The target was a CcdB family protein from Phenylobacterium.

Target sequence: MRQFDVLQNPNSATRQYSPFVVVLQSHHLDPLDTIFLAPLVIDAQRQMSSLDISIEFEGRHLVLAIAEAAGVPRQGLGRALGSVVEHEEEIRRAFDPLMTGF

Starting minibinder sequence: MIERLISKFKKILKTLERNLEILKKKFENGEKFNLKEAKLFLKFYKGVGKWILMEIEKYKNYATEEEYKEMMNIYNEYIKAAKEFKEIIEKYQ

Folding the sequences together gives this model.
């Protein structure tokens, strides 16, 4: 499991609105129990911000909602379905200032 | 426009509240948790809190008085939850 991997959303209650999640964890996190994930959401009417990134995945127009990232137990996660590494610069531009305090 | 921003802030708050509940349950049950990881999550939540306030100030002139109050209420609940998260981490240090 690598940073920027795309997984199926493990929460079946939200899967129809957020079909996928993206791994955001840094290489310095210990992944013993949890993986830091952000949802890829279906929301054509979403108010876009500096923490929302437009991503096409499997022919679908989705939004990576970085501000909704959370730690999720590793045990419930499936295999990588793909990657959004091509968006690395956009993702780091949004995520890194949150970790450094701007 | 403001309605959608409020909806986004509510989802962001709910995410923090779910993570806070997980941490609280581990603490109450005497379960071990990764302190280094929890500190990184807290750092992220503090950054998002600052971003929420910046976003509110960016759009305040487009909001009704009621909309602005609602956004500030969500921000205040977010900061309260982040403070509680921090307090639990401090009990383990």
């Amino acid at each position: 499991m690598r940073q920027f991997d795309v997984l199926q959303n493990p929460n079946s209650a939200t899967r129809q609105y957020s079909p996928f999640v993206v791994v955001l964890q840094s290489h310095h996190l210990d992944p013993l129990d949890t993986i830091f994930l952000a949802p890829l959401v279906i929301d054509a009417q979403r108010q876009m911000s500096s923490l929302d990134i437009s991503i096409e995945f499997e022919g679908r127009h989705l939004v990576l909602a970085i501000a909704e990232a959370a730690g999720v137990p590793r045990q419930g996660l499936g295999r990588a379905l793909g990657s959004v590494v091509e968006h690395e610069e956009e993702i780091r531009r949004a995520f890194d200032p949150l970790m450094t305090g701007f | 426009m403001i309605e959608r921003l409020i909806s986004k802030f509510k989802k962001i708050l709910k995410t923090l509240e779910r993570n806070l509940e997980i941490l609280k349950k581990k603490f109450e049950n005497g379960e071990k948790f990764n302190l280094k990881e929890a500190k990184l999550f807290l750092k992220f939540y503090k950054g998002v809190g600052k971003w929420i306030l910046m976003e509110i100030e960016k759009y305040k002139n487009y909001a009704t008085e009621e909309e602005y109050k609602e956004m500030m209420n969500i921000y205040n609940e977010y900061i309260k939850a982040a403070k509680e998260f921090k307090e639990i981490i401090e009990k383990y240090q």

All structures and outcomes described here were predicted by computation, and none was tested experimentally.

## Mutant 1: R4P

The R4P mutant was predicted to engage the target about as strongly as the starting design, which remained the reference. In the binder's first helix, Arg4 had hydrogen-bonded to the backbone of target Gln45 and rested against Gln47. Proline only grazed Gln47, suggesting that the arginine's contacts mattered little.

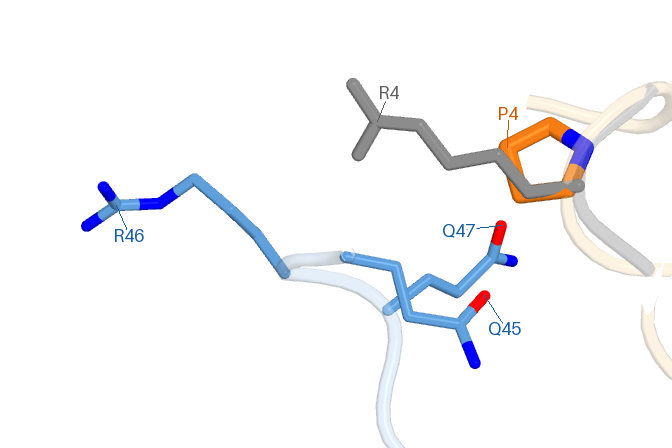
R4P beside target Gln45, Arg46 and Gln47, with the old side chain gray, the new one orange and target residues blue. Here and below, any dashes link polar atoms that lie close in one sampled model; only those that persist from model to model count as bonds in the text.

## Mutant 2: K11R

Against the reference, K11R was predicted to make a better binder, and it was carried forward. Lys11, in the first helix, had lain against target Glu68. Arginine added a salt bridge to that glutamate, which plausibly outweighed the continuing proximity of positively charged target Arg46. Elsewhere, binder Leu40 met target Met99, and binder Lys50 hydrogen-bonded to the backbone of target Gly101.

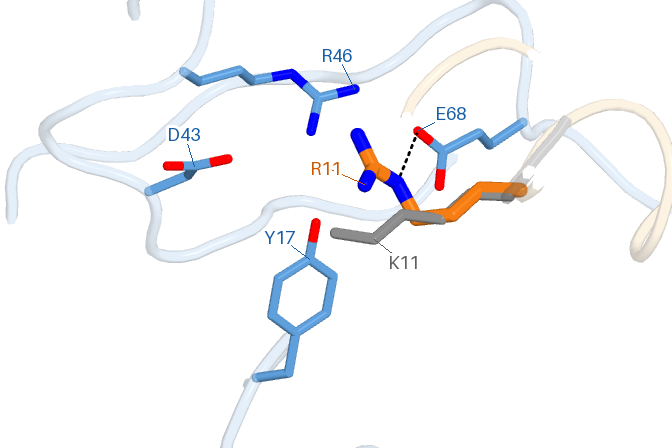
K11R with target Arg46 and Glu68.

## Mutant 3: G47I

The computed verdict on G47I was a large loss. Gly47, in the binder's second helix, had lightly brushed target Leu98 and Phe102. The mutant could not be placed reliably on the target, perhaps because this close approach left no room for a branched side chain.

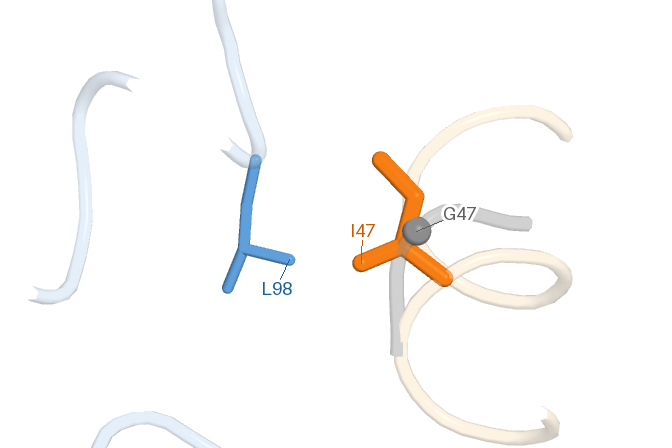
G47I with target Leu98.

## Mutant 4: K8N, E37Y, V48M

With K8N, E37Y and V48M, the modelled binder appeared to bind less tightly than the reference. In the first helix, Asn8 lost the lysine's salt bridge to target Asp52. In the second, Tyr37 exchanged hydrogen bonds with target Thr34 for one to the His27 backbone, while binder Met48 added contact with target Leu51. The lost polar pairings may have been responsible, but no substitution was isolated.

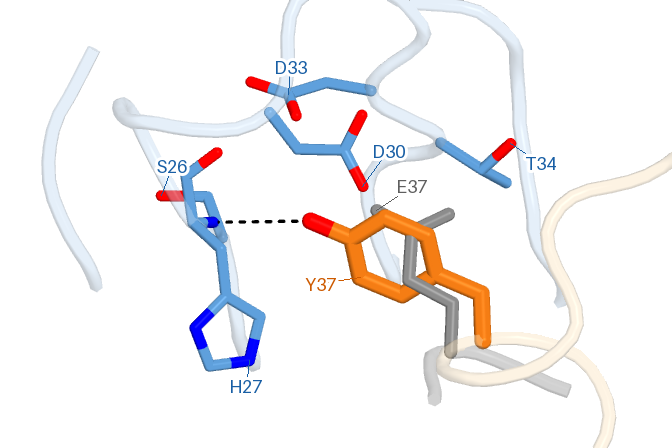
E37Y with target His27, Asp33 and Thr34.

## Mutant 5: K43W, V48T, Y59V

The K43W, V48T and Y59V mutant had a far looser predicted grip than the reference, and no dependable pose emerged. Binder Lys43 had leaned on target Met99, and binder Val48 on target Ala67 and Leu98, whereas binder Tyr59 had scarcely reached the target. Added bulk or polarity at this nonpolar patch was a possible cause.

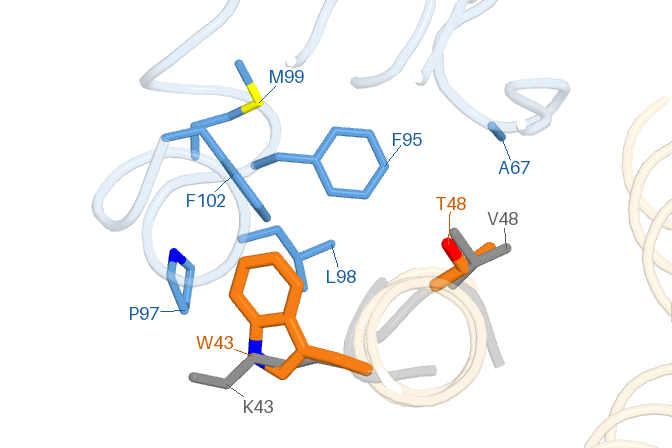
K43W and V48T with target Ala67, Leu98 and Met99.

## Mutant 6: E37S, F41R, K50A

The mutant combining E37S, F41R and K50A in the second helix was predicted to engage the target less strongly than the reference. Ser37 gave up the hydrogen bonds to target Thr34, although Arg41 formed one while staying against target Phe36. Ala50 still touched target Phe102 but could not bond to the Gly101 backbone. The individual costs could not be separated.

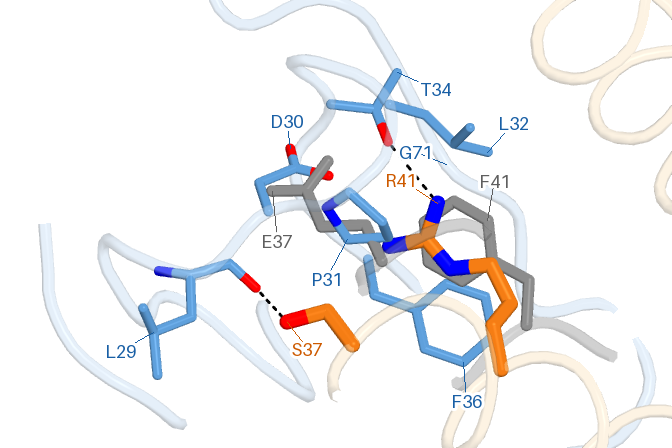
F41R and E37S with target Pro31, Thr34 and Phe36.

## Mutant 7: L5Y, N19Q, E37H

Against the reference, L5Y, N19Q and E37H were predicted to improve the binder, and they joined K11R in the new reference. In the first helix, Leu5 had made no lasting contact, whereas Tyr5 lay against target Met48 and hydrogen-bonded to its backbone. Gln19, longer than the marginally engaged asparagine, reached target Ala70 and bonded to the Gly71 backbone. His37 preserved the hydrogen bonds to target Thr34 while removing a negative charge beside Asp33. Any of these might have helped, despite the loss of hydrogen bonds from binder Lys8 and Trp51.

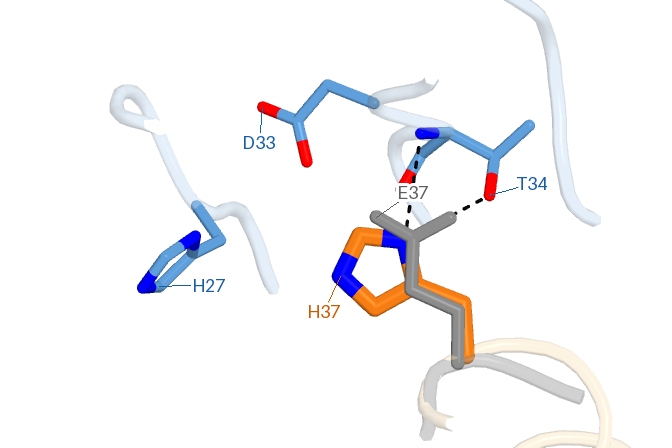
E37H with target His27, Asp33 and Thr34.

## Mutant 8: R4I, R11M, F44Q

For R4I, R11M and F44Q, the computed verdict was a large loss against the new reference. Binder Phe44, in the second helix, had nestled among target Phe36, Ile66, Ala67, Ala69, Phe95, Leu98 and Met99. Polar glutamine retained only the phenylalanines. Ile4 also lost the bond to target Gln45, and Met11 the salt bridge to target Glu68, so the damage may have been shared.

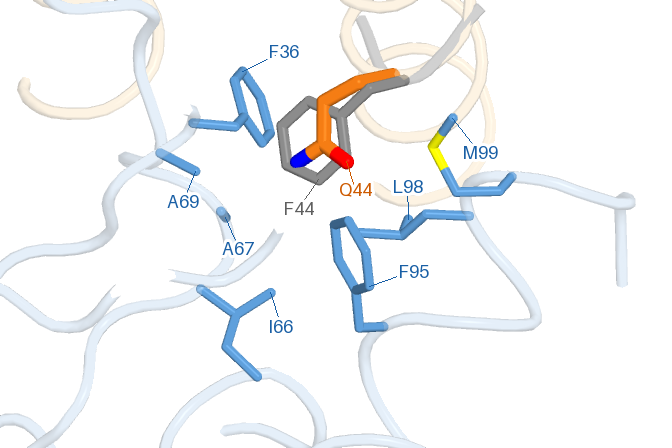
F44Q with target Phe36, Ile66, Phe95 and Leu98.

## Mutant 9: F44H

With F44H alone, the modelled binder appeared to hold the target less tightly than the reference did. Histidine stayed in the hydrophobic pocket but lost target Ala67, Ala69 and Leu98, and binder Tyr45 lost its hydrogen bond to the Ala69 backbone. A smaller, more polar ring seemed a poor replacement for phenylalanine.

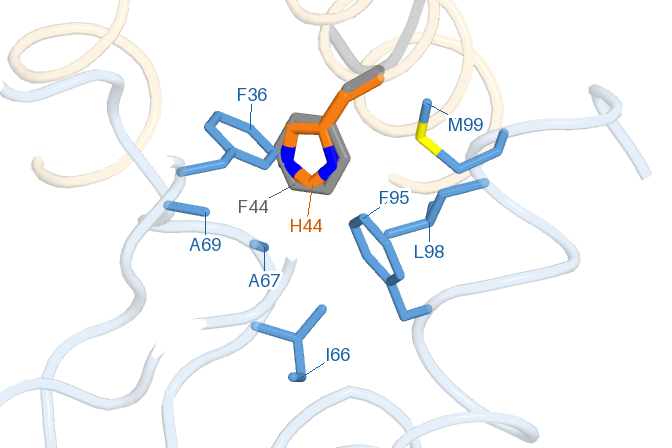
F44H with target Phe36, Ala67, Ala69 and Leu98.

## Mutant 10: K8Q, R11P, Y45R

The K8Q, R11P and Y45R mutant's predicted grip was far looser than that of the reference. Gln8 and Pro11 gave up the salt bridges to target Asp52 and Glu68, respectively, and proline may also have distorted the middle of the first helix. Arg45 kept the backbone bond to target Ala69 and added one to Ala67, without rescuing the combination.

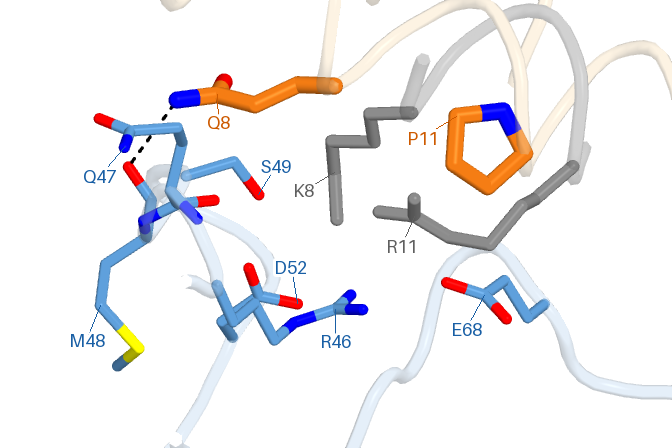
K8Q and R11P with target Gln47, Asp52 and Glu68.

## Mutant 11: R4Q

The R4Q mutant was predicted to engage the target about as strongly as the reference and was not retained. Glutamine traded contacts with target Gln45 and Met48 for packing and a backbone hydrogen bond at Gln47. Binder Tyr5 likewise moved from target Met48 to Gln47 and Ser49, suggesting that this end of the helix had comparable alternative arrangements.

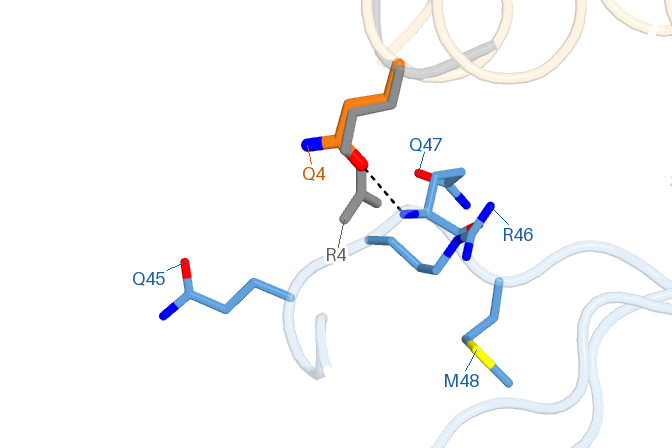
R4Q with target Gln45, Gln47 and Met48.

## Mutant 12: N34D, H37E, F44L

Against the reference, N34D, H37E and F44L were predicted to leave a far poorer binder. Asn34, in a binder loop, had hydrogen-bonded to target Asp30 and touched Leu32, but aspartate held neither contact. Glu37 kept only part of the bonding to target Thr34, and Leu44 lost target Ile66, Ala67 and Phe95. Repulsion from the target's acidic loop and an underfilled pocket were both plausible causes.

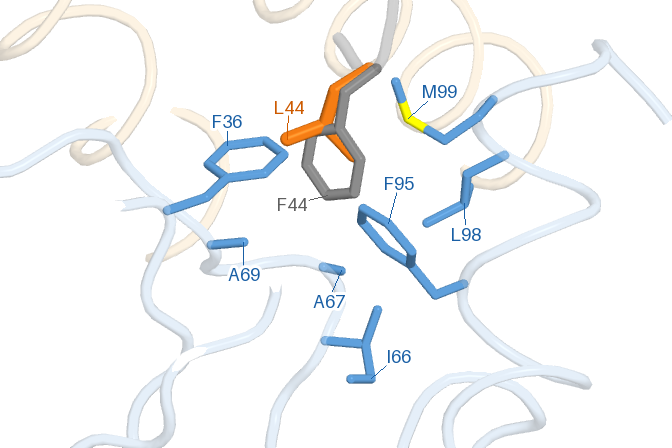
F44L with target Phe36, Ile66, Ala67 and Phe95.

## Mutant 13: R4Y, F41R, V48D

The computed verdict on R4Y, F41R and V48D was a large loss, with no trustworthy placement of the binder. Binder Arg4 had contacted target Gln45 and Met48, and binder Phe41 had covered target Thr34, Phe36 and Gly71. Burying a charge where binder Val48 had met target Ala67 and Leu98 was probably costly, though this was not tested alone.

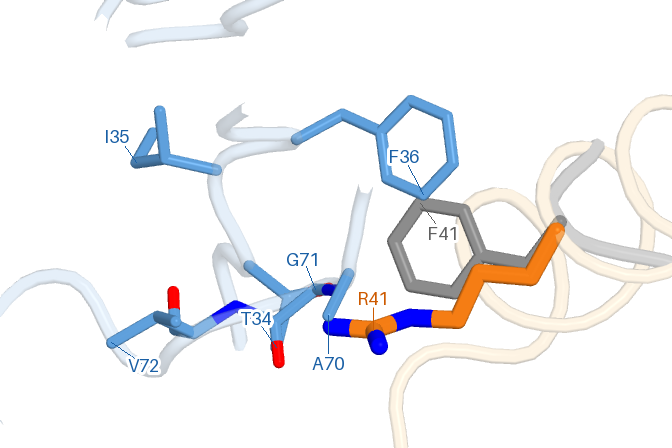
F41R, overlaid on the reference pose, with target Thr34, Phe36 and Gly71.

## Mutant 14: R11F, Q19R, V48Y

With R11F, Q19R and V48Y, the binder was expected to bind far less tightly than the reference. Its pose was too uncertain to assign contacts. Phe11 could not reproduce the salt bridge to target Glu68, while Arg19 and Tyr48 may have been too large for the sites beside target Gly71 and Ala67, respectively.

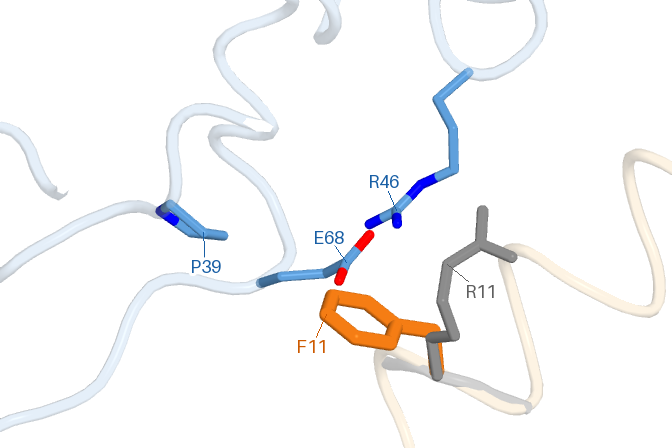
R11F, overlaid on the reference pose, with target Arg46 and Glu68.

## Mutant 15: V48F

The V48F mutant's predicted grip was far looser than that of the reference. The new ring left target Leu98 and reached Phe36 and Ile66, while binder Phe44 lost target Ile66, Ala67 and Ala69. The binder's two rings apparently competed for one pocket, so added hydrophobic bulk disrupted existing packing.

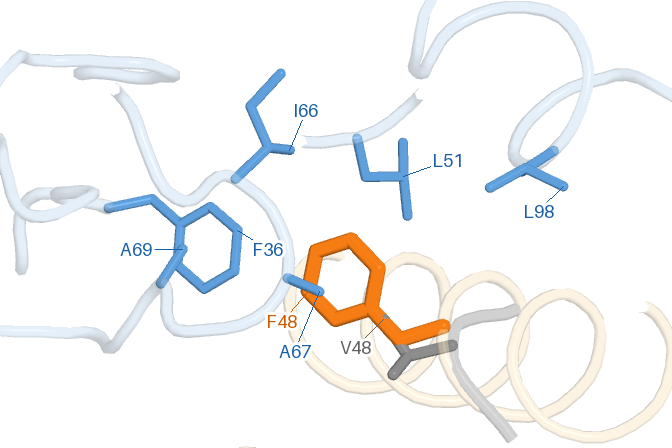
V48F with target Phe36, Ile66, Ala67 and Leu98.

## Mutant 16: Q19R, H37M, F41I

The Q19R, H37M and F41I mutant was predicted to engage the target far less strongly than the reference. The binder shifted, bringing Arg19 against target Leu32 and Phe36, and both Met37 and Ile41 against target Pro31. The hydrogen bonds to target Gly71 and Thr34, which may have helped align the helices, disappeared.

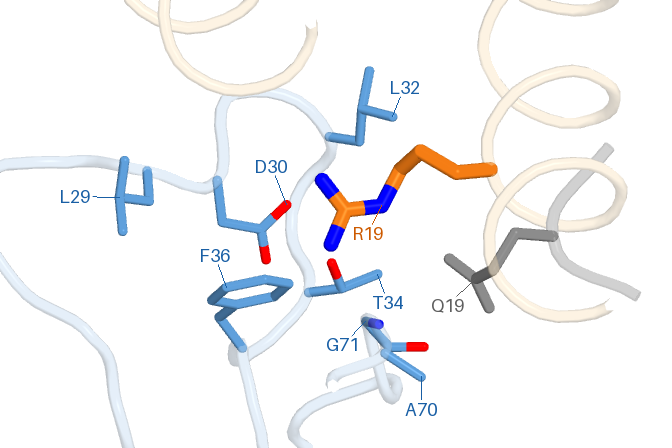
Q19R with target Leu32, Phe36, Ala70 and Gly71.

## Mutant 17: F41A

Against the reference, F41A was predicted to leave binding about unchanged, and it was not adopted. Alanine lost the ring's packing on target Thr34 and Gly71 and only skimmed Phe36. Binder Arg4 and Tyr5 also moved from target Met48 toward Gln47. The contacts did not explain why removing the ring cost so little.

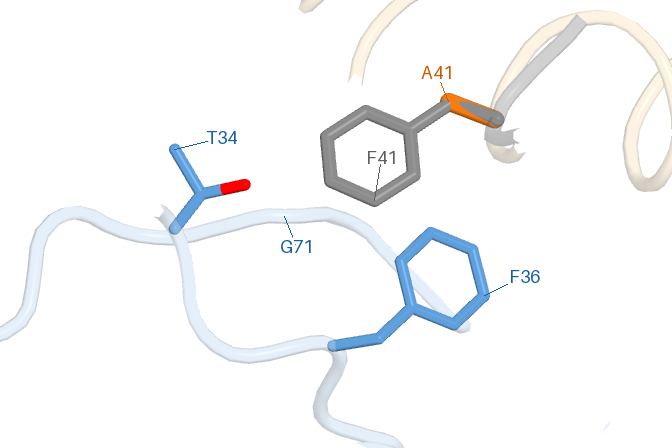
F41A with target Thr34, Phe36 and Gly71.

## What the predictions favored

The best design was mutant 7, carrying L5Y, K11R, N19Q and E37H. It was predicted to bind far better than the starting design, through a confidently modelled interface.

Final sequence: MIERYISKFKRILKTLERQLEILKKKFENGEKFNLKHAKLFLKFYKGVGKWILMEIEKYKNYATEEEYKEMMNIYNEYIKAAKEFKEIIEKYQ

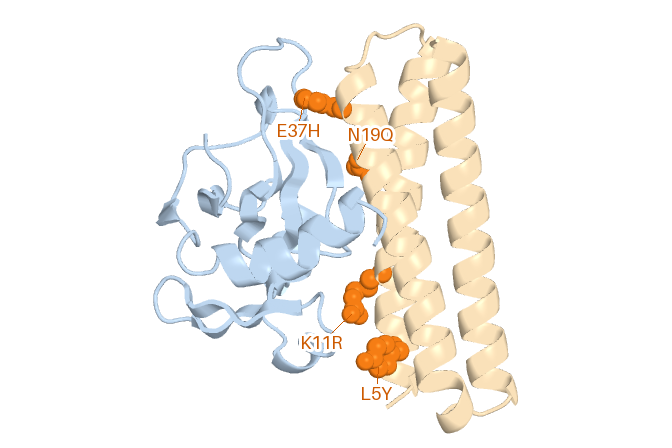
The final complex, with the target pale blue, the binder pale orange and the substituted side chains as orange spheres.

The predictions favored a closely fitted hydrophobic center on the binder's second helix: phenylalanine at position 44 in the pocket around target Phe36, Ile66 and Phe95, compact valine at 48, and glycine at 47. Single substitutions argued against a smaller, polar ring at 44 and against added bulk at 47 or 48. By contrast, position 4 tolerated proline or glutamine, and position 41 tolerated alanine, so a visible contact was not always a necessary one.

Around that center, the predictions favored arginine at binder position 11, paired with target Glu68. Combined substitutions gave less direct support to binder Lys8 opposite target Asp52, to binder Tyr5 and Gln19 reaching the target's backbone, and to uncharged hydrogen-bonding residues at binder positions 34 and 37. They also cautioned against proline in the middle of the first helix, polar residues at binder position 48, and acidic side chains facing target Asp30 and Asp33.